# Mutating a minibinder against a SpoIIAA-like protein

The starting design was a 70-residue, three-helix minibinder set against a largely helical face of its target, a SpoIIAA-like protein from Flavobacteriaceae. All structures and outcomes here are model predictions, and experiments might show different effects on binding.

Target sequence: MTSIQTDQNIVYTIAEGQLDDEDYNRIIPLLKEKIDNFGKVRWYFEMKDFTGWTFSAMWKDLKFDVKNRNNLERVAMVGDKTWEKQLTQLMKPFTEAEIKFYESEDREKARYWIKAITDEDQ

Starting binder: EFDFIDERFEKIIKKVAEFILFLGEGYSDEELLEIFEELAEEVEDDEDDEEVKKFFRALVKKLMEKLLRR

In silico complex, binder last:
């Protein structure tokens, strides 16, 4: 299940429990719309009591990430679990996007960073 | 441009495959094989970007190699 909110070139997703195809059928068109309108998209992905993906949903996410690797400007990953942090590190080598992992208690820092005109830590 | 023909590309593929199989621990090997075969067909049918196809061909090949070894 996912809660989605958008603002300018940003898509905010809060993933709870397991994500399935229906969740990605809602998320992906919005990401593509931002890419179409702005050239690049910023993606805030919060993992709240998150247990992962169905295999089909995970594959859809991976296809989008690889196909649009040059259209991601910033990705903020917010979570608490070790595997969530490992997932973030896995994505870094094959994209030009700036990807940062934040602990859940730091989610306001992630929200500030995803909106910033420049890197907050320039 | 996503064109890592060197050791970095192979390292990324290996790590992604390991993570996918970790997420698939709840599936039988037969279920996973069927899923990977369907994904391989989807890649050939749906994608016109040769760099994307190259990535997913390598990934599916690696997934099947790792699946058959375990």
């Amino acid at each position: 299940m996912t809660s989605i909110q958008t603002d300018q070139n940003i898509v905010y997703t809060i993933a709870e429990g397991q994500l399935d195809d229906e969740d990605y059928n809602r998320i992906i068109p919005l990401l593509k719309e931002k890419i179409d309108n702005f050239g690049k998209v910023r993606w805030y992905f919060e993992m709240k009591d998150f247990t992962g993906w169905t295999f089909s949903a995970m594959w859809k996410d991976l296809k989008f990430d690889v196909k649009n690797r040059n259209n991601l400007e910033r990705v903020a990953m917010v979570g608490d679990k070790t595997w969530e942090k490992q997932l973030t590190q896995l994505m870094k080598p094959f994209t030009e996007a700036e990807i940062k992992f934040y602990e859940s208690e730091d989610r306001e820092k992630a929200r500030y960073w995803i909106k910033a005109i420049t890197d907050e830590d320039q | 441009e996503f064109d890592f023909i060197d050791e970095r590309f192979e390292k990324i593929i290996k790590k992604v495959a390991e993570f996918i199989l970790f997420l698939g621990e709840g599936y039988s090997d037969e279920e996973l094989l069927e899923i990977f075969e369907e994904l391989a067909e989807e890649v050939e049918d749906d994608e016109d970007d040769e760099e994307v196809k190259k990535f997913f061909r390598a990934l599916v090949k690696k997934l099947m190699e790792k699946l058959l070894r375990r």

Binder helix 1 lay across target W83, L87, L90, P93 and F94 and reached target F55 and M58. Helices 2 and 3 covered target F55, W59, L62 and V66, while binder glutamates formed salt bridges with target K63 and R69. Every mutation below was made in the binder and compared with the baseline, the best design up to that round.

## Round 1: I35N

With I35N, the binder was predicted to bind more tightly, and this became the baseline. Position 35, in helix 2, touched target F55 both as isoleucine and as asparagine. Binder I20 moved from target F55 to W59, binder F36 also reached W59, and binder L23 met target W83, although the salt bridge to target K63 from binder E42 was lost. The unbranched amide may have let neighboring side chains settle differently.

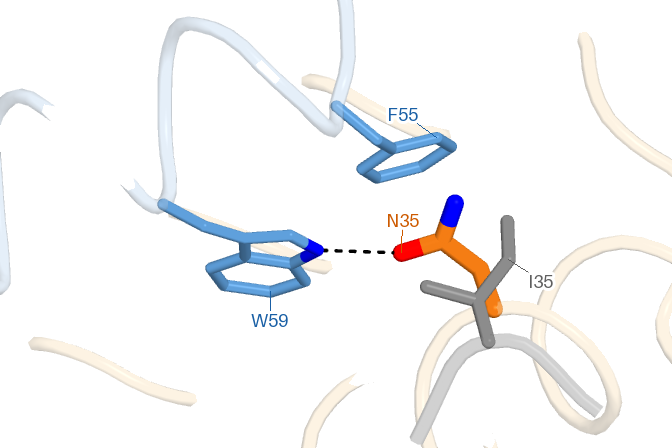
Binder I35N beside target F55 and W59, with the old side chain gray, the new one orange and target residues blue. In every panel, a dashed line is a polar contact in that particular model; only those that persist from model to model count as bonds in the text.

## Round 2: E1D, Y27F, L39K, F55V

E1D, Y27F, L39K and F55V versus the baseline: far weaker predicted binding. The variant could not be placed reliably on the target. Binder L39 had rested against target W59, and binder F55 against target L62, V66 and F94. Adding charge at the first site and removing bulk from the second were plausible causes, though neither was tested alone.

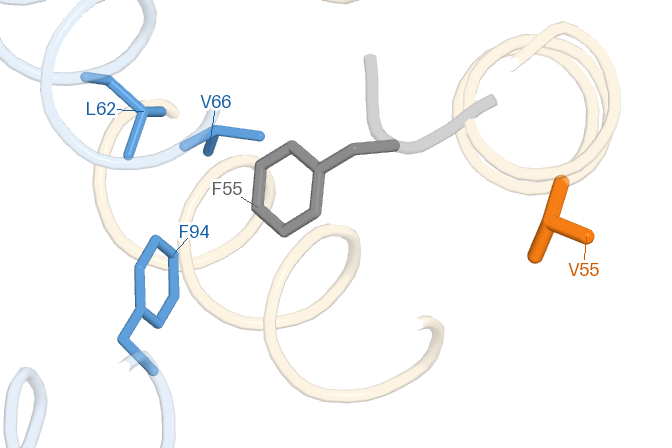
Binder F55V, laid onto the earlier design's pose, with target L62, V66 and F94.

## Round 3: I12L

The predicted verdict on I12L was reduced binding. In helix 1, isoleucine had touched target P93 and F94, whereas leucine kept only F94. Binder F2 also left target V66. The two side chains are the same size, so the position of the branch probably mattered.

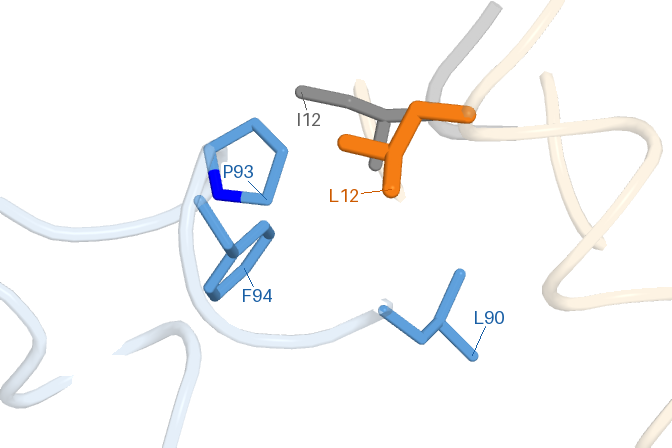
Binder I12L with target L90, P93 and F94.

## Round 4: G24M

With G24M, modelled binding was about as tight as before, and the baseline stood. Glycine in helix 1 had only grazed target F55; methionine lay against target F55 and M58, and binder Y27 gained a hydrogen bond to the target F55 backbone. Binder I20 and F36 lost target W59, however, which may have offset the gains.

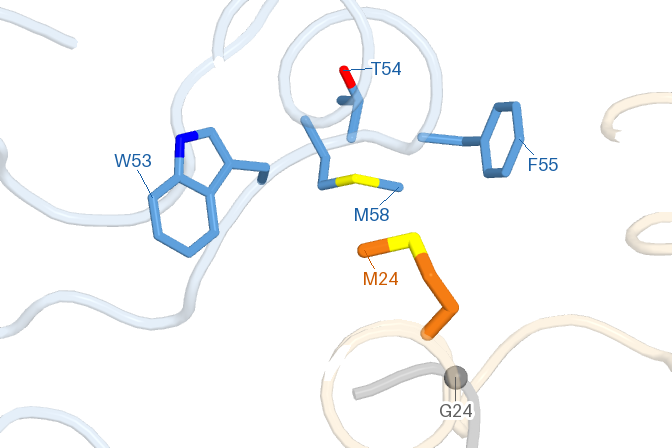
Binder G24M with target W53, T54, F55 and M58.

## Round 5: K15R

K15R versus the baseline: weaker predicted binding. Lysine in helix 1 had brushed target L90, and arginine merely brushed L90 and P93. Binder E42 even regained its salt bridge to target K63, so the contacts did not explain the decline.

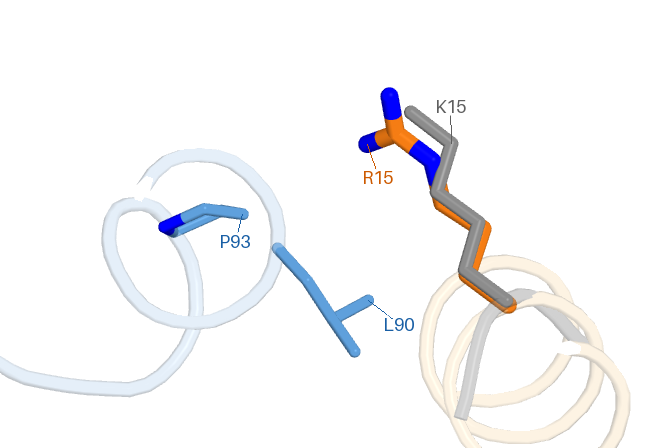
Binder K15R with target L90 and P93.

## Round 6: E1L, L39V, E51Q, F56M

The computed verdict on E1L, L39V, E51Q and F56M was reduced binding. Neutralizing binder E51 turned its salt bridge with target R69 into a hydrogen bond. Binder M56 kept target K63 but exchanged L62 for W59, against which binder V39 also sat. The lost charge pair may have contributed, but its effect was not isolated.

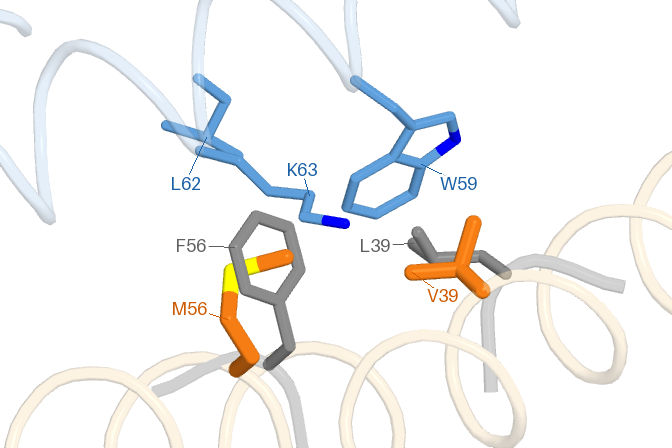
Binder F56M and L39V with target W59, L62 and K63.

## Round 7: L39V

With L39V alone, predicted binding was essentially unchanged, and the baseline was retained. The shorter helix 2 side chain still touched target W59, and binder F56 and L59 now reached that ring too. This suggested that the previous round's decline involved its other mutations.

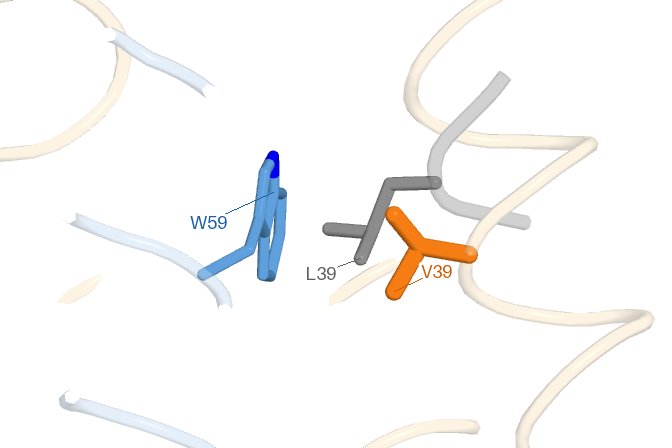
Binder L39V with target W59.

## Round 8: F19L, L23D, L39R, E51L

F19L, L23D, L39R and E51L versus the baseline: much weaker predicted binding. No dependable binding arrangement emerged. Binder F19 had spanned target W83, L87 and L90, while binder L23 had met target W53, M58 and W83. The set shrank that ring, put charges at two hydrophobic contacts and removed an acidic partner of target R69, any of which could have hurt.

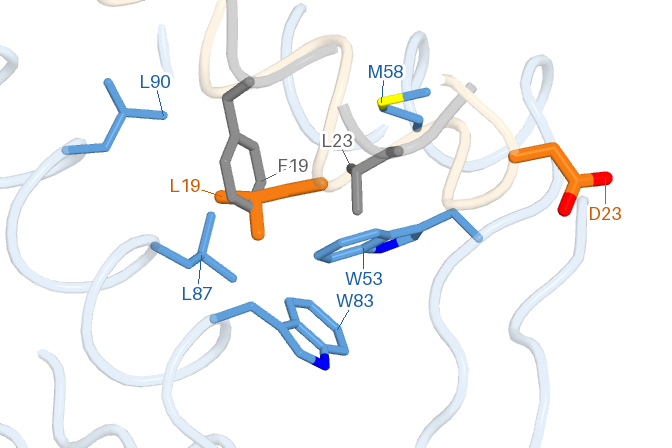
Binder F19L and L23D, laid onto the earlier design's pose, with target W53, M58, W83, L87 and L90.

## Round 9: N35Q

The predicted verdict on N35Q was sharply reduced binding. Glutamine still touched target F55, but the binder shifted: its F2 lost target V66 and R69, and its L23 lost target W53. Since asparagine had outperformed both isoleucine and this longer amide, a precise fit seemed more important here than polarity alone.

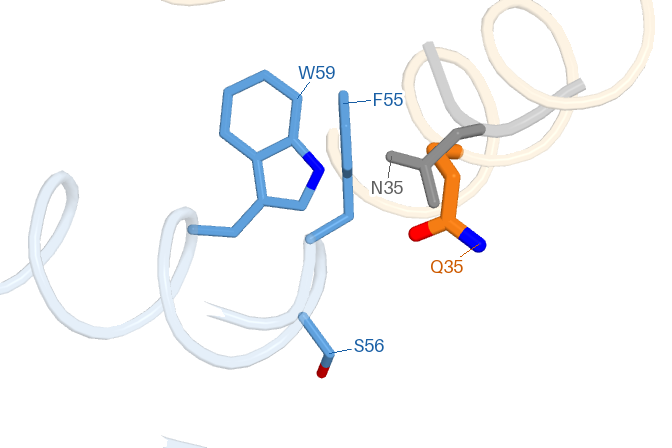
Binder N35Q with target F55, S56 and W59.

## Round 10: E1N, L23Q, G24M, L39V

With E1N, L23Q, G24M and L39V, the binder was predicted to bind far more tightly, and all four entered the baseline. Binder Q23 kept target W53 and W83, M24 covered target T54, F55 and M58, and V39 spanned target F55 and W59. Binder Y27 hydrogen-bonded to the target F55 backbone, and binder F19 reached target W53.

G24M and L39V had each been neutral alone, so the gain presumably required their combination or the other mutations. Binder N1 made no lasting contact, leaving L23Q an attractive but unproven contributor.

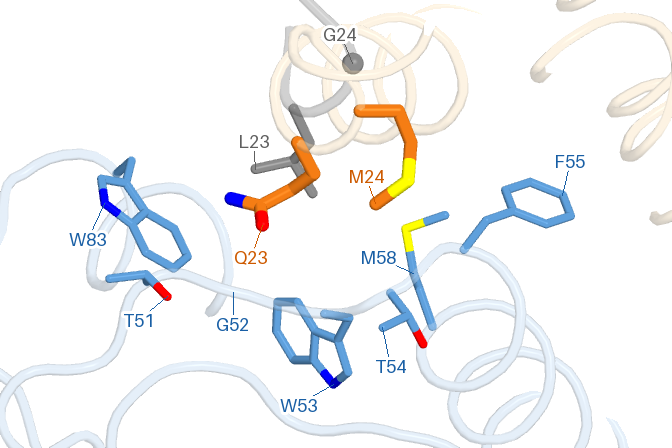
Binder L23Q and G24M with target T51, G52, W53, T54, F55, M58 and W83.

## Round 11: Y27F, V39I, E42P, L59F

Y27F, V39I, E42P and L59F versus the baseline: far weaker computed binding. The complex could not be modelled with confidence. Binder Y27 lost the hydroxyl that probably bonded to the target F55 backbone, and both V39 and L59 grew beside target W59. Proline removed an acidic partner of target K63 and may also have distorted helix 2.

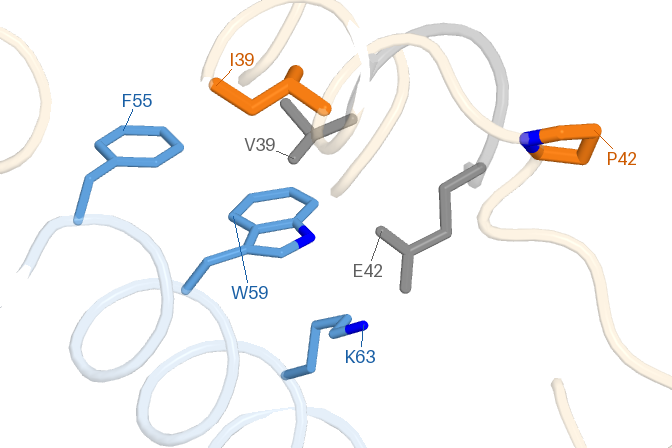
Binder V39I and E42P with target F55, W59 and K63.

## Round 12: K15M, F19W, Y27H, E42Q

The modelled verdict on K15M, F19W, Y27H and E42Q was greatly reduced binding. Binder M15 still touched target L90, but W19 traded target W83 for M58. Binder H27 lacked the hydrogen bond to the target F55 backbone, and Q42 disengaged from target K63. New contacts with target W59 apparently did not compensate.

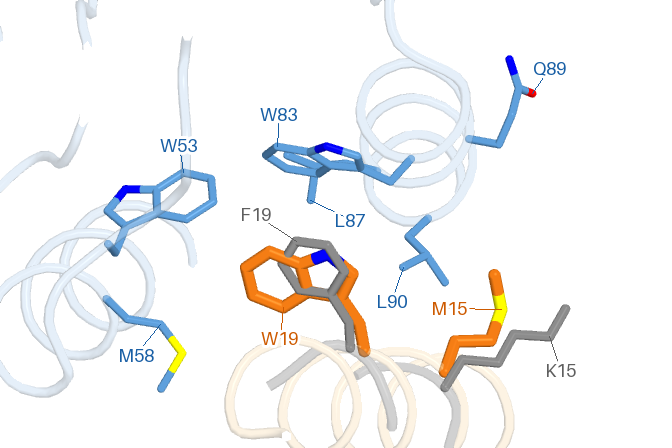
Binder F19W and K15M with target W53, M58, W83, L87, Q89 and L90.

## Round 13: E47D, E51N, F55L, V60K

With E47D, E51N, F55L and V60K, the binder was expected to bind far less tightly. The shorter side chains at binder positions 47 and 51 lost their salt bridges to target K67 and R69, and binder K60 gave up target W59. Binder L55 kept target V66 and F94 and added L62, so the other mutations looked like the likelier causes.

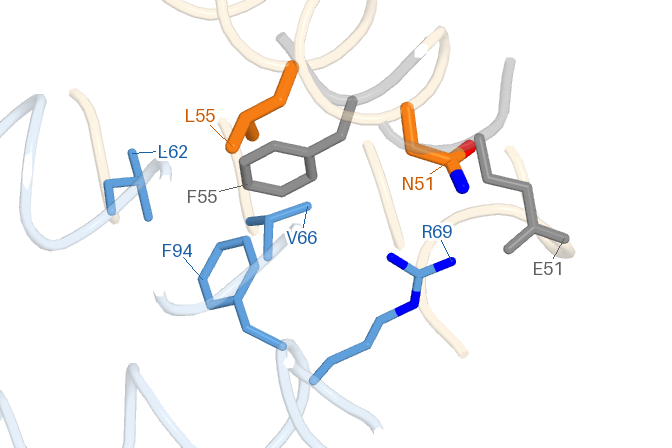
Binder F55L and E51N with target L62, V66, R69 and F94.

## Round 14: V16A, Q23H, E42D, E51Q

V16A, Q23H, E42D and E51Q versus the baseline: weaker predicted binding. Alanine in helix 1 hardly reached target L90 and F94, binder H23 lost target W53, and binder Q51 no longer paired with target R69. Binder D42 preserved the salt bridge to target K63. The cost may have been spread over several thinned contacts.

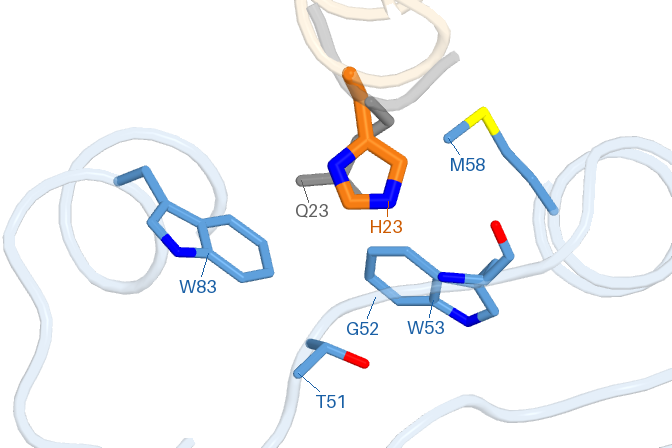
Binder Q23H with target T51, G52, W53, M58 and W83.

## Round 15: F22Y, E42Y, D49E, V52T

The predicted verdict on F22Y, E42Y, D49E and V52T was reduced binding. Binder Y22 stayed against target W83, while E49 and T52 gained a salt bridge and a hydrogen bond, respectively, to target R69. Binder Y42 lost its pairing with target K63, though binder D48 took over, and T52 left target K67. The added polar contacts were evidently not enough.

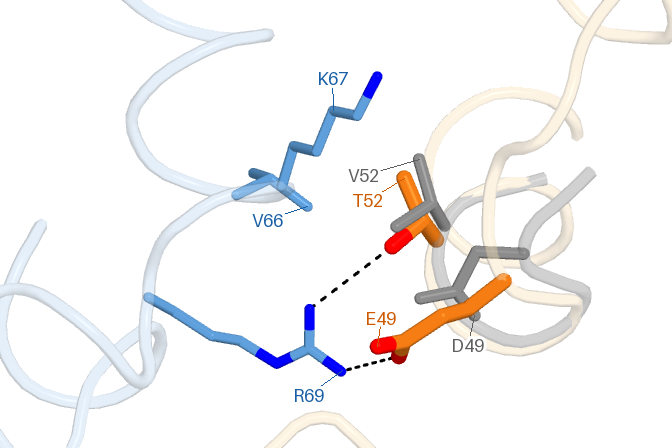
Binder V52T and D49E with target V66, K67 and R69.

## Round 16: Q23R, E47P, V52A, F56M

With Q23R, E47P, V52A and F56M, modelled binding was much looser. Binder R23 bonded to the target T51 backbone but left W53, and binder P47 could not pair with target K67. In helix 3, A52 only skimmed target V66, and M56 lost target K63. Contact thus weakened at both ends of the site, with no single cause established.

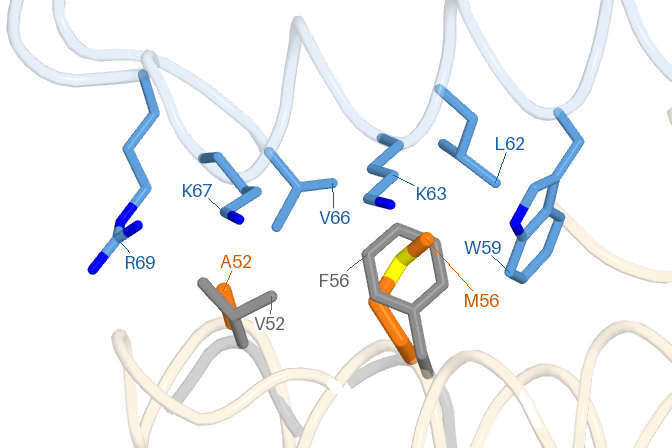
Binder F56M and V52A with target W59, L62, K63, V66, K67 and R69.

## Round 17: E18N, F22W, F36I, F56L

E18N, F22W, F36I and F56L versus the baseline: stronger predicted binding. All four were carried forward. Binder W22 and I36 maintained contact with target W83 and F55, respectively, and position 18 stayed clear of the target. Binder L56 kept target W59 and K63 but released L62 and V66. Binder L59 picked up target L62, and binder Q23 gained a hydrogen bond to the target W53 backbone. Repacking may have helped, but no mutation could be credited individually.

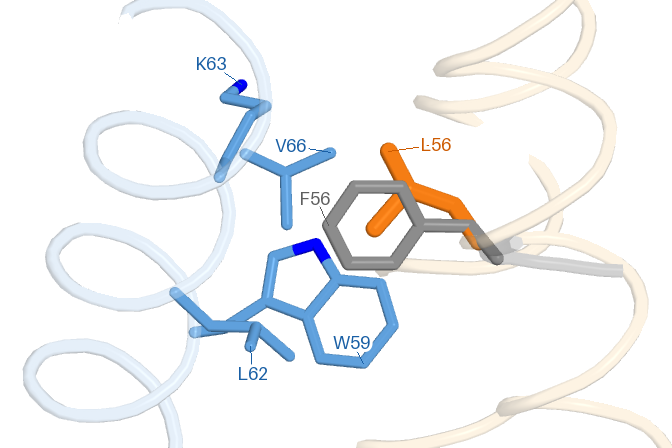
Binder F56L with target W59, L62, K63 and V66.

## Round 18: E50P

The computed verdict on E50P was unchanged binding, so it was not adopted. Neither side chain engaged the target. Position 50 lay near the start of helix 3, where proline is often tolerated.

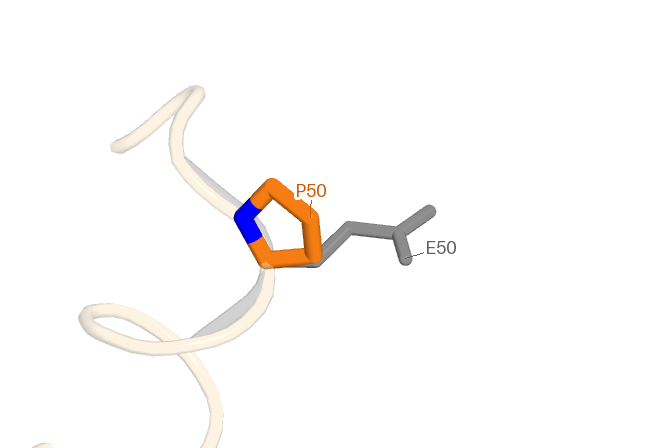
Binder E50P, with no target residue close enough to be drawn.

## Round 19: Q23N, L32I, V39F, L59V

With Q23N, L32I, V39F and L59V, the binder was predicted to bind much less tightly. Binder N23 kept the hydrogen bond to the target W53 backbone but no longer reached W83. Binder I32 drew back from target F55, and binder V59 from target W59 and L62. Binder F39 still touched target F55 and W59, perhaps crowding them.

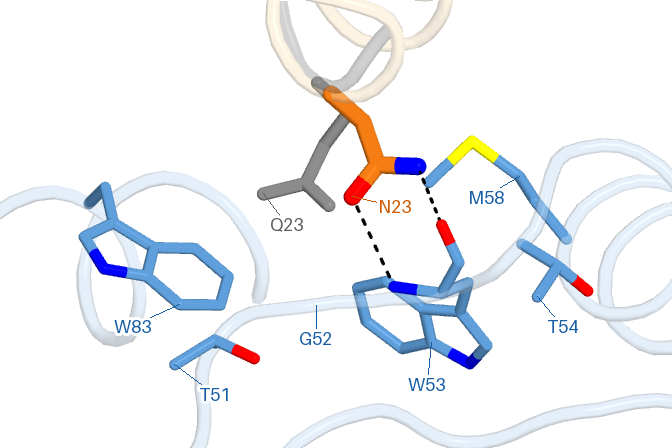
Binder Q23N with target T51, G52, W53, T54, M58 and W83.

## The final design

The round 17 design was the best overall, with a confidently modelled interface and far stronger predicted binding than the start. It carried E1N, E18N, F22W, L23Q, G24M, I35N, F36I, L39V and F56L.

Final binder: NFDFIDERFEKIIKKVANFILWQMEGYSDEELLENIEEVAEEVEDDEDDEEVKKFLRALVKKLMEKLLRR

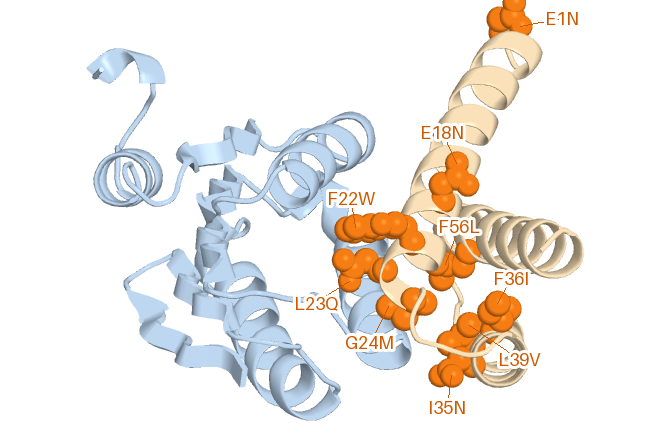
The final complex, with the target pale blue, the binder pale orange and side chains that differ from the start as orange spheres.

## What this target wants from a binder

The predictions favored a fitted hydrophobic surface with a few well-placed polar groups. In helix 1, binder I12 and V16 covered target F94, while binder F19 spanned target W53, M58, W83, L87 and L90, with W22 also against W83. Binder Q23 and Y27 offered hydrogen bonds to the backbone of target W53 and F55. Target F55 was further surrounded by binder M24, L32, N35, I36 and V39.

Target W59 was best served by aliphatic side chains at binder positions 39, 56, 59 and 60, and target V66 by binder V52 and F55. Acidic partners for the target's basic edge appeared useful, with binder E42 and target K63 still paired in the final design.

The clearest substitutions to avoid, each tested alone, were I12L, K15R and especially N35Q. Charges at binder positions 23, 39 or 60, replacements of F19 or Y27, and smaller residues at 16, 52 or 59 also accompanied weaker predicted binding, but only in combinations, so their individual costs remained uncertain.